A phenylalanine on a loop, just ahead of a short strand, marks this site on a bacterial hydrogenase maturation protease. Its partner here is a 76-residue minibinder. All structures and binding outcomes below are predicted, not measured.

Target sequence: MRLDDFDNDSCLIYGIGNVGRQDDGLGWAFVDWLQALGLCSSSEMQRGYQLLLEDAELISNKKRVLFVDSTKEASVESFTLGRPTPRMDFTFTSHAISIPAIMATCQQCFQRLPEVYVLAIRGYEFGLAMGLTPAAQRNLDGATAHLRGEHWL

Starting binder: EPPISITKPQKKPGSGSVLDIVAKYVDDGERPPRYILTLRANGHERIFVIPAKDRSNAEVLAEIISKVRDFRRRYQ

Initially, the binder's first strand pairs with the backbone of that residue, Phe90, and of nearby Phe92, while its helix lies against the target's helices. Each step is compared with the parent, the best design so far.

What comes of Lys8→Gln/Lys11→Arg, replacing two binder lysines without steady target contacts?

Predicted binding is stronger, and both mutations are kept. Gln8 hydrogen-bonds to the backbone of target His95 and touches Ile97; Arg11 lies against target Tyr49 and bonds through its backbone to Gln50. Either or both may help anchor this stretch.

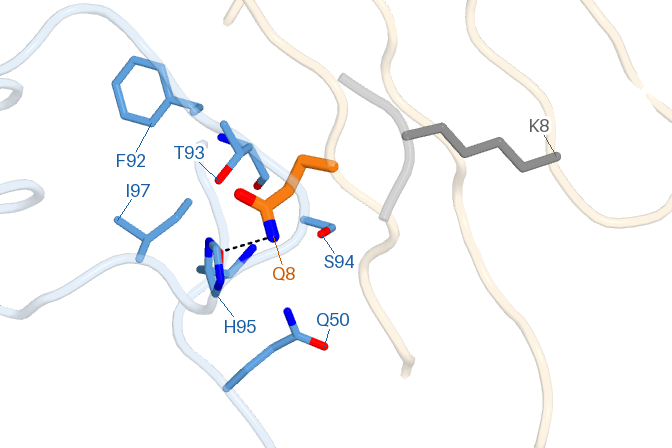
Lys8→Gln, with the old side chain gray, the new orange, and target residues including His95 and Ile97 blue. These views use one predicted model apiece and draw its polar contacts as dashes; the discussion ignores those that don't recur across predictions.

Binder Ser5 pairs with the backbone of target Phe90 and Phe92. How does Ser5→Asn fare?

It is superior by the score and joins the parent. Asn5 keeps the pairing and reaches target Thr93, while Gln8 gains a bond to the backbone of target Phe92, suggesting a snugger strand.

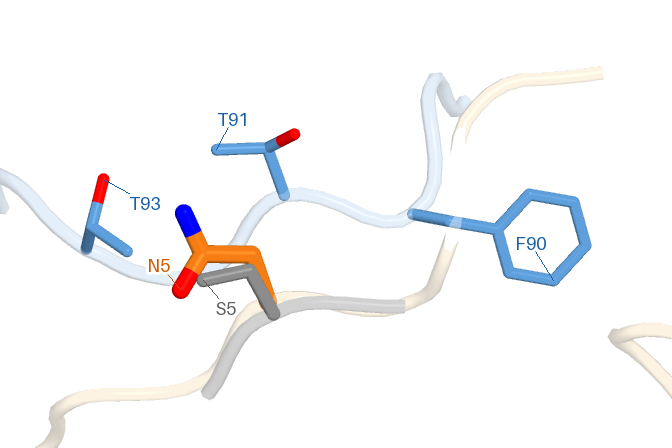
Ser5→Asn beside target Phe90, Thr91 and Thr93.

What about Glu1→Ile/Asn5→Phe, changing that asparagine and a terminal residue that grazes target Phe90?

The variant is far less likely to bind, by the model, and cannot be placed reliably. A bulky ring might disturb the paired strand, but neither mutation is tested alone.

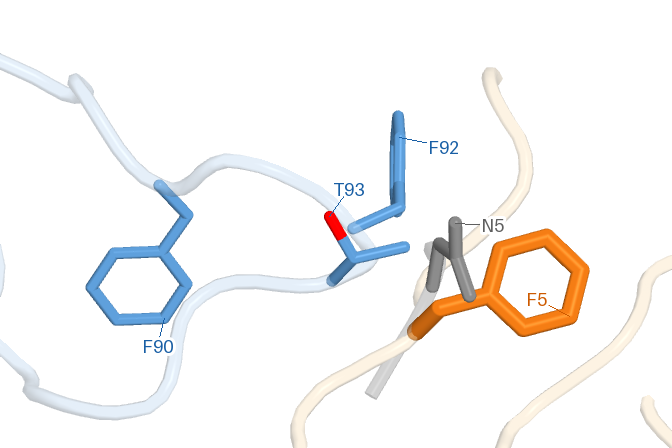
Asn5→Phe near target Phe90, Phe92 and Thr93.

Lys67, on the binder's helix, has no lasting target contact. What does Lys67→Tyr do?

Predicted binding is about the same, and the parent stays. Tyrosine finds no steady partner either, which probably explains the indifference.

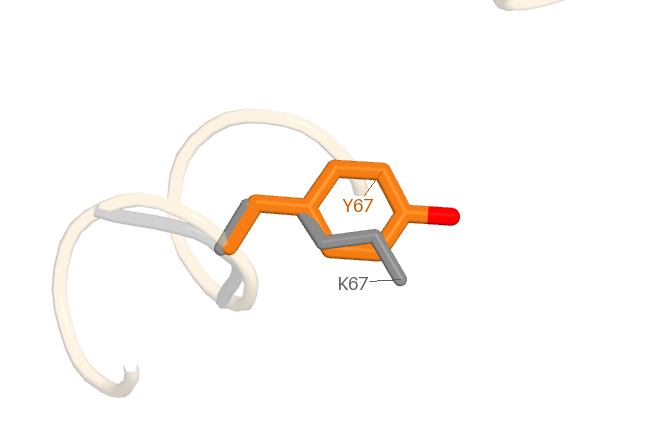
Lys67→Tyr, with no target residue close enough to draw.

Binder Val68 brushes target Leu53 and Glu54, while Arg72 touches Leu52 and forms a salt bridge with Glu54. What follows from Val68→Arg/Arg72→Asn?

This is a far poorer predicted binder, with no dependable placement. Short, neutral asparagine cannot replace the salt bridge, and Arg68 may crowd the interface.

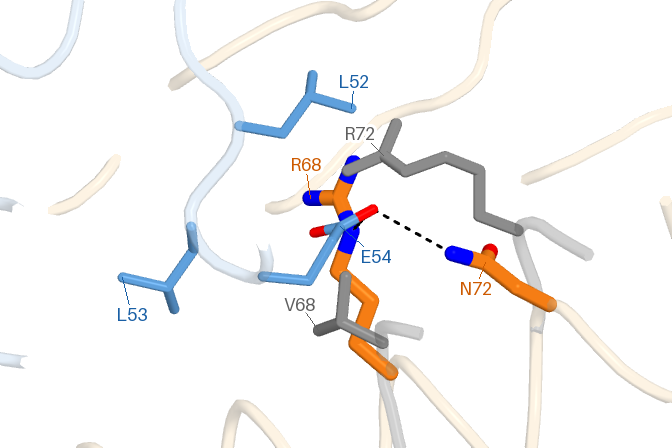
Val68→Arg/Arg72→Asn opposite target Leu52, Leu53 and Glu54.

Binder Gln10 rests on target Gln50 and Leu52, and Pro13 on Trp28, Gly48 and Tyr49. How does Gln10→His/Pro13→Glu compare?

It is far inferior by the score. His10 only skims target Leu51 and Leu52, Glu13 hardly reaches Tyr49, and binder Arg11 loses that tyrosine. The whole segment seems to loosen.

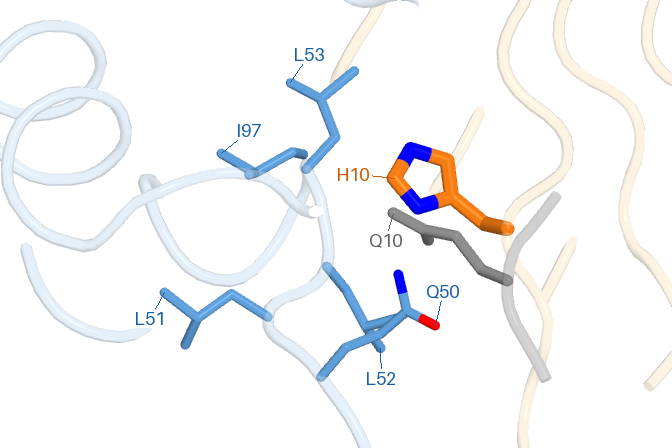
Gln10→His near target Gln50, Leu51 and Leu52.

What if the same proline changes along with the asparagine touching target Thr93, in Asn5→Ser/Pro13→Glu?

Predicted binding is essentially unchanged, so the parent stands. Ser5 retains the strand pairing, and Glu13 touches target Trp28. Glutamate is tolerable here, which points toward His10, or the combination, in the previous step. The contacts do not explain why returning to serine carries no evident cost.

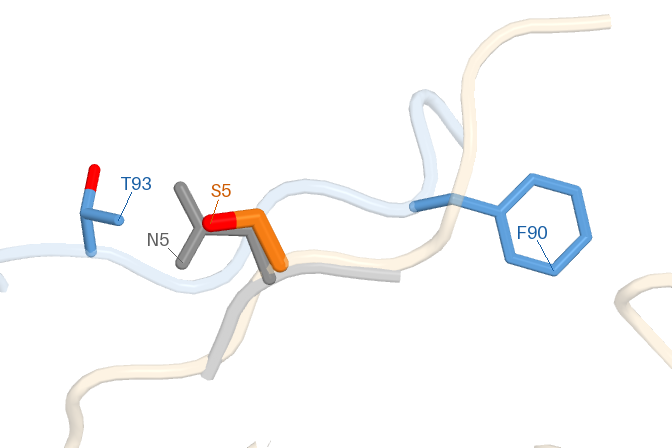
Asn5→Ser beside target Phe90 and Thr93.

Binder Ile6 meets target Phe92, and Ile65 sits against Leu53, Glu54 and Phe110. What is the effect of Ile6→Thr/Ile65→Thr?

Predicted binding is much weaker, and no convincing complex emerges. Threonine keeps isoleucine's branching but is smaller and polar, so it probably serves one or both hydrophobic contacts poorly.

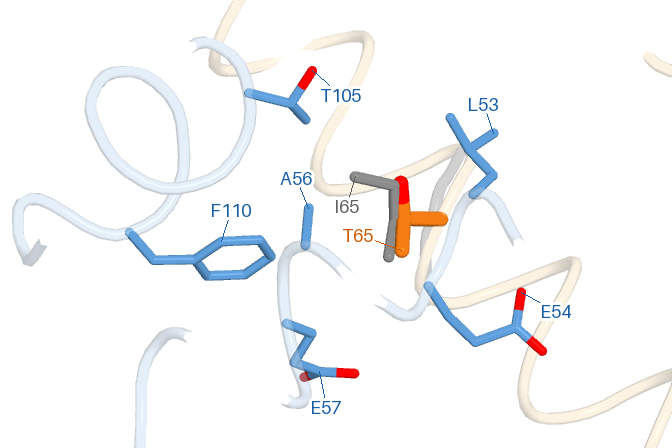
Ile65→Thr laid onto the parent's pose, near target Leu53, Glu54 and Phe110.

How about Ile65→Val/Arg69→His, where the binder's arginine touches target Glu54 and forms a salt bridge with Glu57?

The model rates this variant far less likely to bind. Val65 touches target Leu53, Cys109 and Phe110, and His69 hydrogen-bonds to Glu57. Losing the charge pair, shrinking the hydrophobic side chain, or both could be responsible.

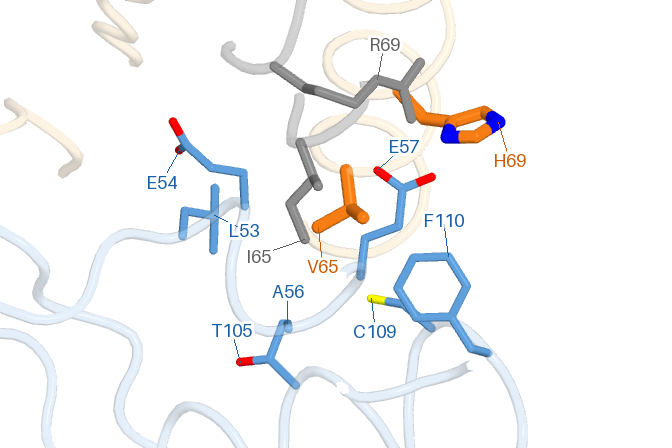
Ile65→Val/Arg69→His facing target Leu53, Glu57 and Phe110.

Binder Lys12 makes only glancing contact with target Tyr49. Where does Lys12→Ile lead?

It gives a much poorer predicted binder. Ile12 has no steady partner, binder Pro13 loses target Trp28, and Gln8 loses Phe92. The branched side chain may reshape the loop, so even a residue with little direct contact can matter.

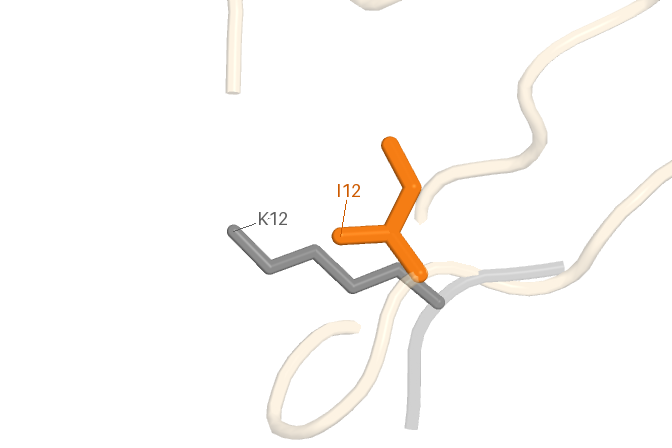
Lys12→Ile, with no target residue near enough to show.

Binder Ile6 and Asn57 touch target Phe92 and Phe90, respectively. What happens with Ile6→Val/Asn57→His?

By the score, the result is far inferior. Both new residues keep those partners, but binder Arg11 loses target Tyr49 and Arg69 loses Glu54. The local contacts offer no clear explanation.

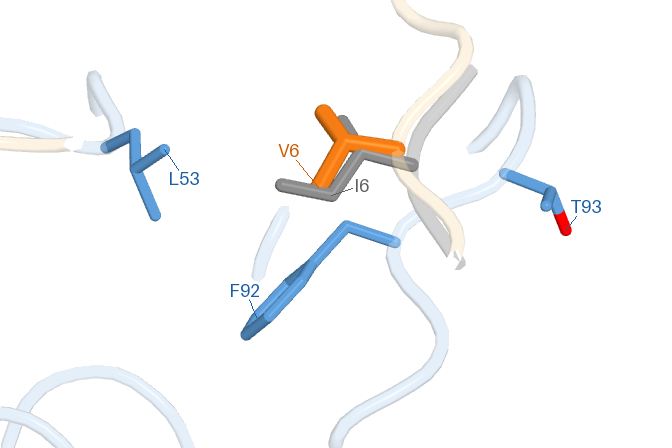
Ile6→Val near target Leu53, Phe92 and Thr93.

What does Gln10→Trp/Ala58→Leu bring, given that binder Gln10 lies on target Gln50 and Leu52, and Ala58 on Gln108?

Predicted binding is far weaker. Leu58 adds target Phe90, but Trp10 holds no steady contact, and binder Gln8 loses its bonds to the target's backbone. As with histidine, a ring at position 10 may fit poorly, although neither is tested alone.

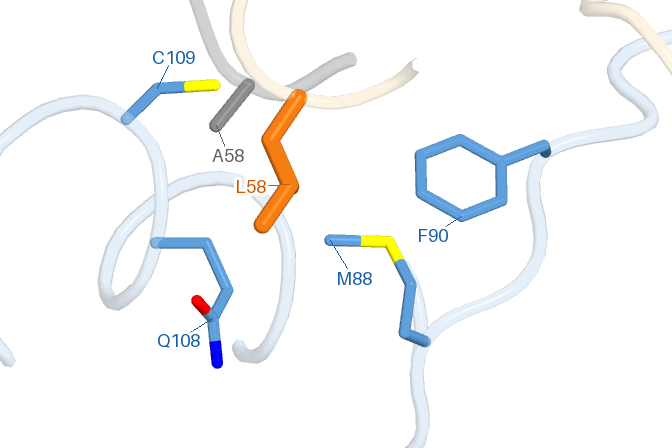
Ala58→Leu near target Phe90, Gln108 and Cys109.

Binder Thr7 pairs with the backbone of target Phe92, while Lys67 still lacks a steady partner. How does Thr7→Glu/Lys67→Tyr perform?

It is a better predicted binder, and both mutations carry forward. Glu7 keeps the pairing and touches target Thr93, while binder Gln10 gains a bond to the backbone of Leu53. Tyr67 makes no steady contact and is neutral alone, so Glu7 is the likelier contributor.

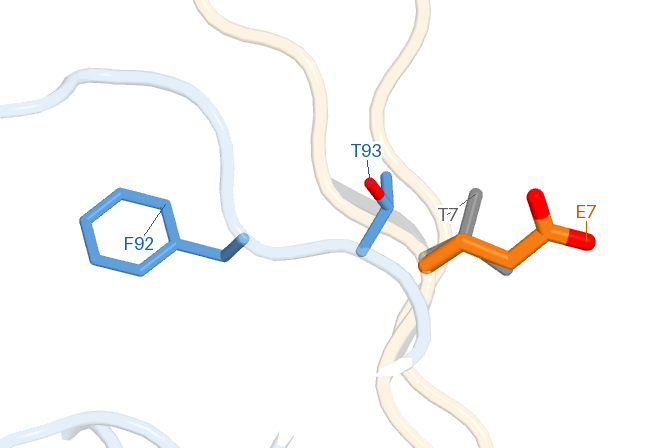
Thr7→Glu beside target Phe92 and Thr93.

What of Asn5→Lys/Arg72→Pro, replacing a strand-pairing binder residue and the arginine bridging to target Glu54?

Binding becomes much less likely, by the model. Lys5 keeps the pairing and touches target Thr91, but Pro72 has no steady contact and the binder shifts. Proline removes the salt bridge and may distort the helix, though Lys5 could contribute.

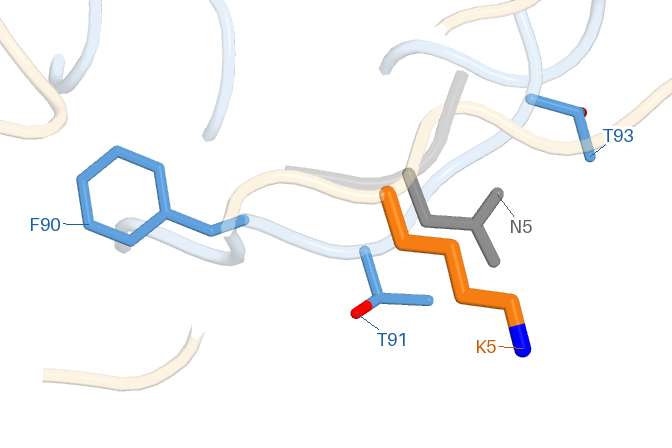
Asn5→Lys beside target Phe90, Thr91 and Thr93.

How does Ile65→Met alone affect the binder's contact with target Leu53, Glu54 and Phe110?

Predicted binding is much weaker. Met65 touches target Leu53, Cys109 and Phe110, but the binder moves and its Gln8 and Gln10 contacts rearrange. Since methionine is also hydrophobic, isoleucine's shape appears to matter.

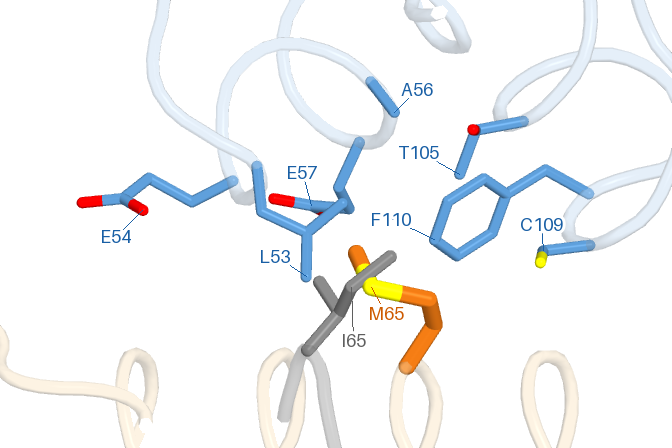
Ile65→Met among target Leu53, Cys109 and Phe110.

Binder Leu61 nestles among target Phe90, Phe92, Thr105 and Cys109, while Pro13 meets Trp28, Gly48 and Tyr49. What results from Pro13→Asp/Leu61→Ile?

The pair is far inferior by the score. Ile61 retains only target Cys109, and Asp13 just grazes Tyr49. Branching nearer the backbone may spoil the fit at position 61, but the loop mutation could share the blame.

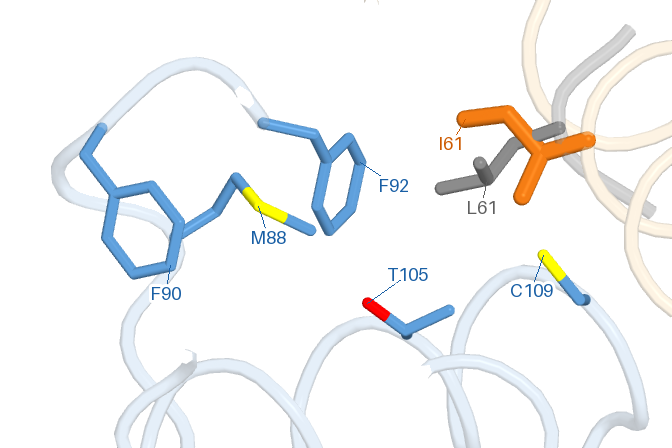
Leu61→Ile near target Phe90, Phe92, Thr105 and Cys109.

Binder Glu7 pairs with target Phe92 and touches Thr93. What does Glu7→Pro change?

The design becomes a far poorer predicted binder. It shifts position, leaving Pro7 only brushing target Phe90. Unlike threonine and glutamate, proline lacks a backbone amide hydrogen, which probably breaks the strand pairing.

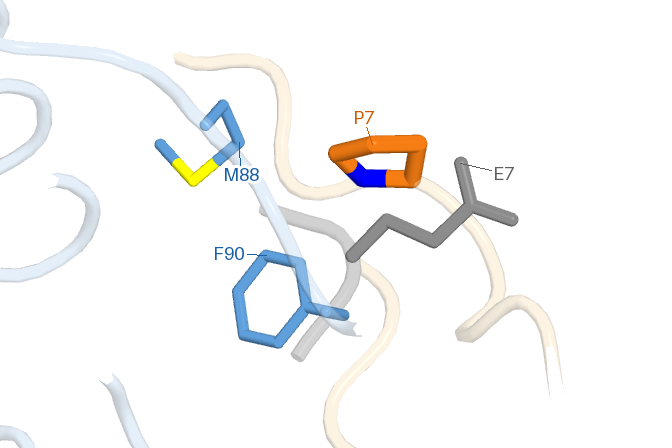
Glu7→Pro near target Met88 and Phe90, with the parent laid onto the new pose.

Binder Gln8 touches target Phe92 and Ile97 and bonds to the His95 backbone, while Leu61 contacts Phe90, Phe92, Thr105 and Cys109. How does Gln8→Asp/Leu61→Ile turn out?

Predicted binding is far weaker, with no trustworthy arrangement of the complex. Aspartate is shorter and lacks glutamine's side-chain hydrogen-bond donor. Ile61 is again a suspect, but its effect is not isolated.

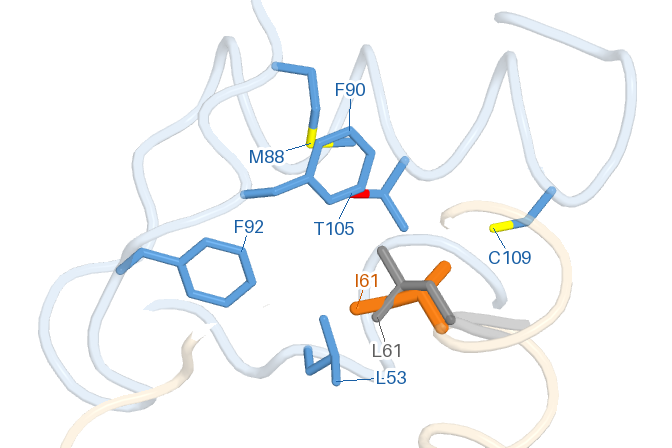
Leu61→Ile near target Leu53, Phe90, Phe92 and Cys109.

The best design overall carries Ser5→Asn/Thr7→Glu/Lys8→Gln/Lys11→Arg/Lys67→Tyr. It is a far better predicted binder than the start, with a confidently modelled interface.

Final binder: EPPINIEQPQRKPGSGSVLDIVAKYVDDGERPPRYILTLRANGHERIFVIPAKDRSNAEVLAEIISYVRDFRRRYQ

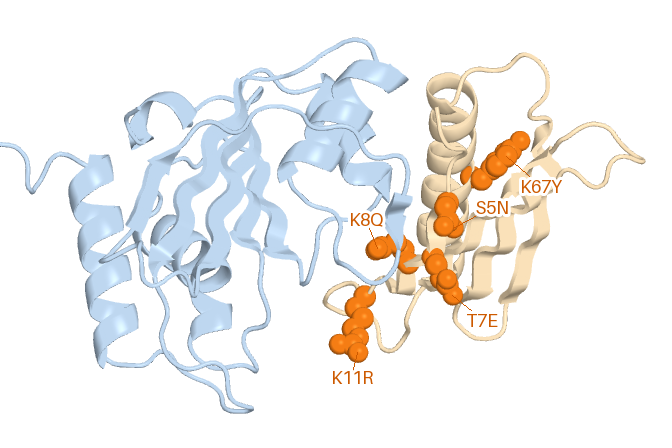
The final complex, with the target pale blue, the binder pale orange and the mutated side chains as orange spheres.

The predictions favor a binder whose strand pairs with target Phe90 and Phe92 through positions 5 and 7, best served here by asparagine and glutamate, with hydrophobic Ile4 and Ile6 against those phenylalanines. Further along the binder, they favor Gln8 and Gln10, whose amides bond to the target's backbone, and Arg11 against target Tyr49.

On the binder's helix, the preferred residues are Leu61 and Ile65 for the hydrophobic surface, and positively charged Arg69 and Arg72 for target Glu57 and Glu54. Position 67 accepts lysine or tyrosine. Single mutations argue against proline at 7, isoleucine at 12 and methionine at 65. Paired mutations caution, less certainly, against rings at 10, aspartate at 8, isoleucine at 61, smaller residues at 6 and 65, and giving up either salt bridge.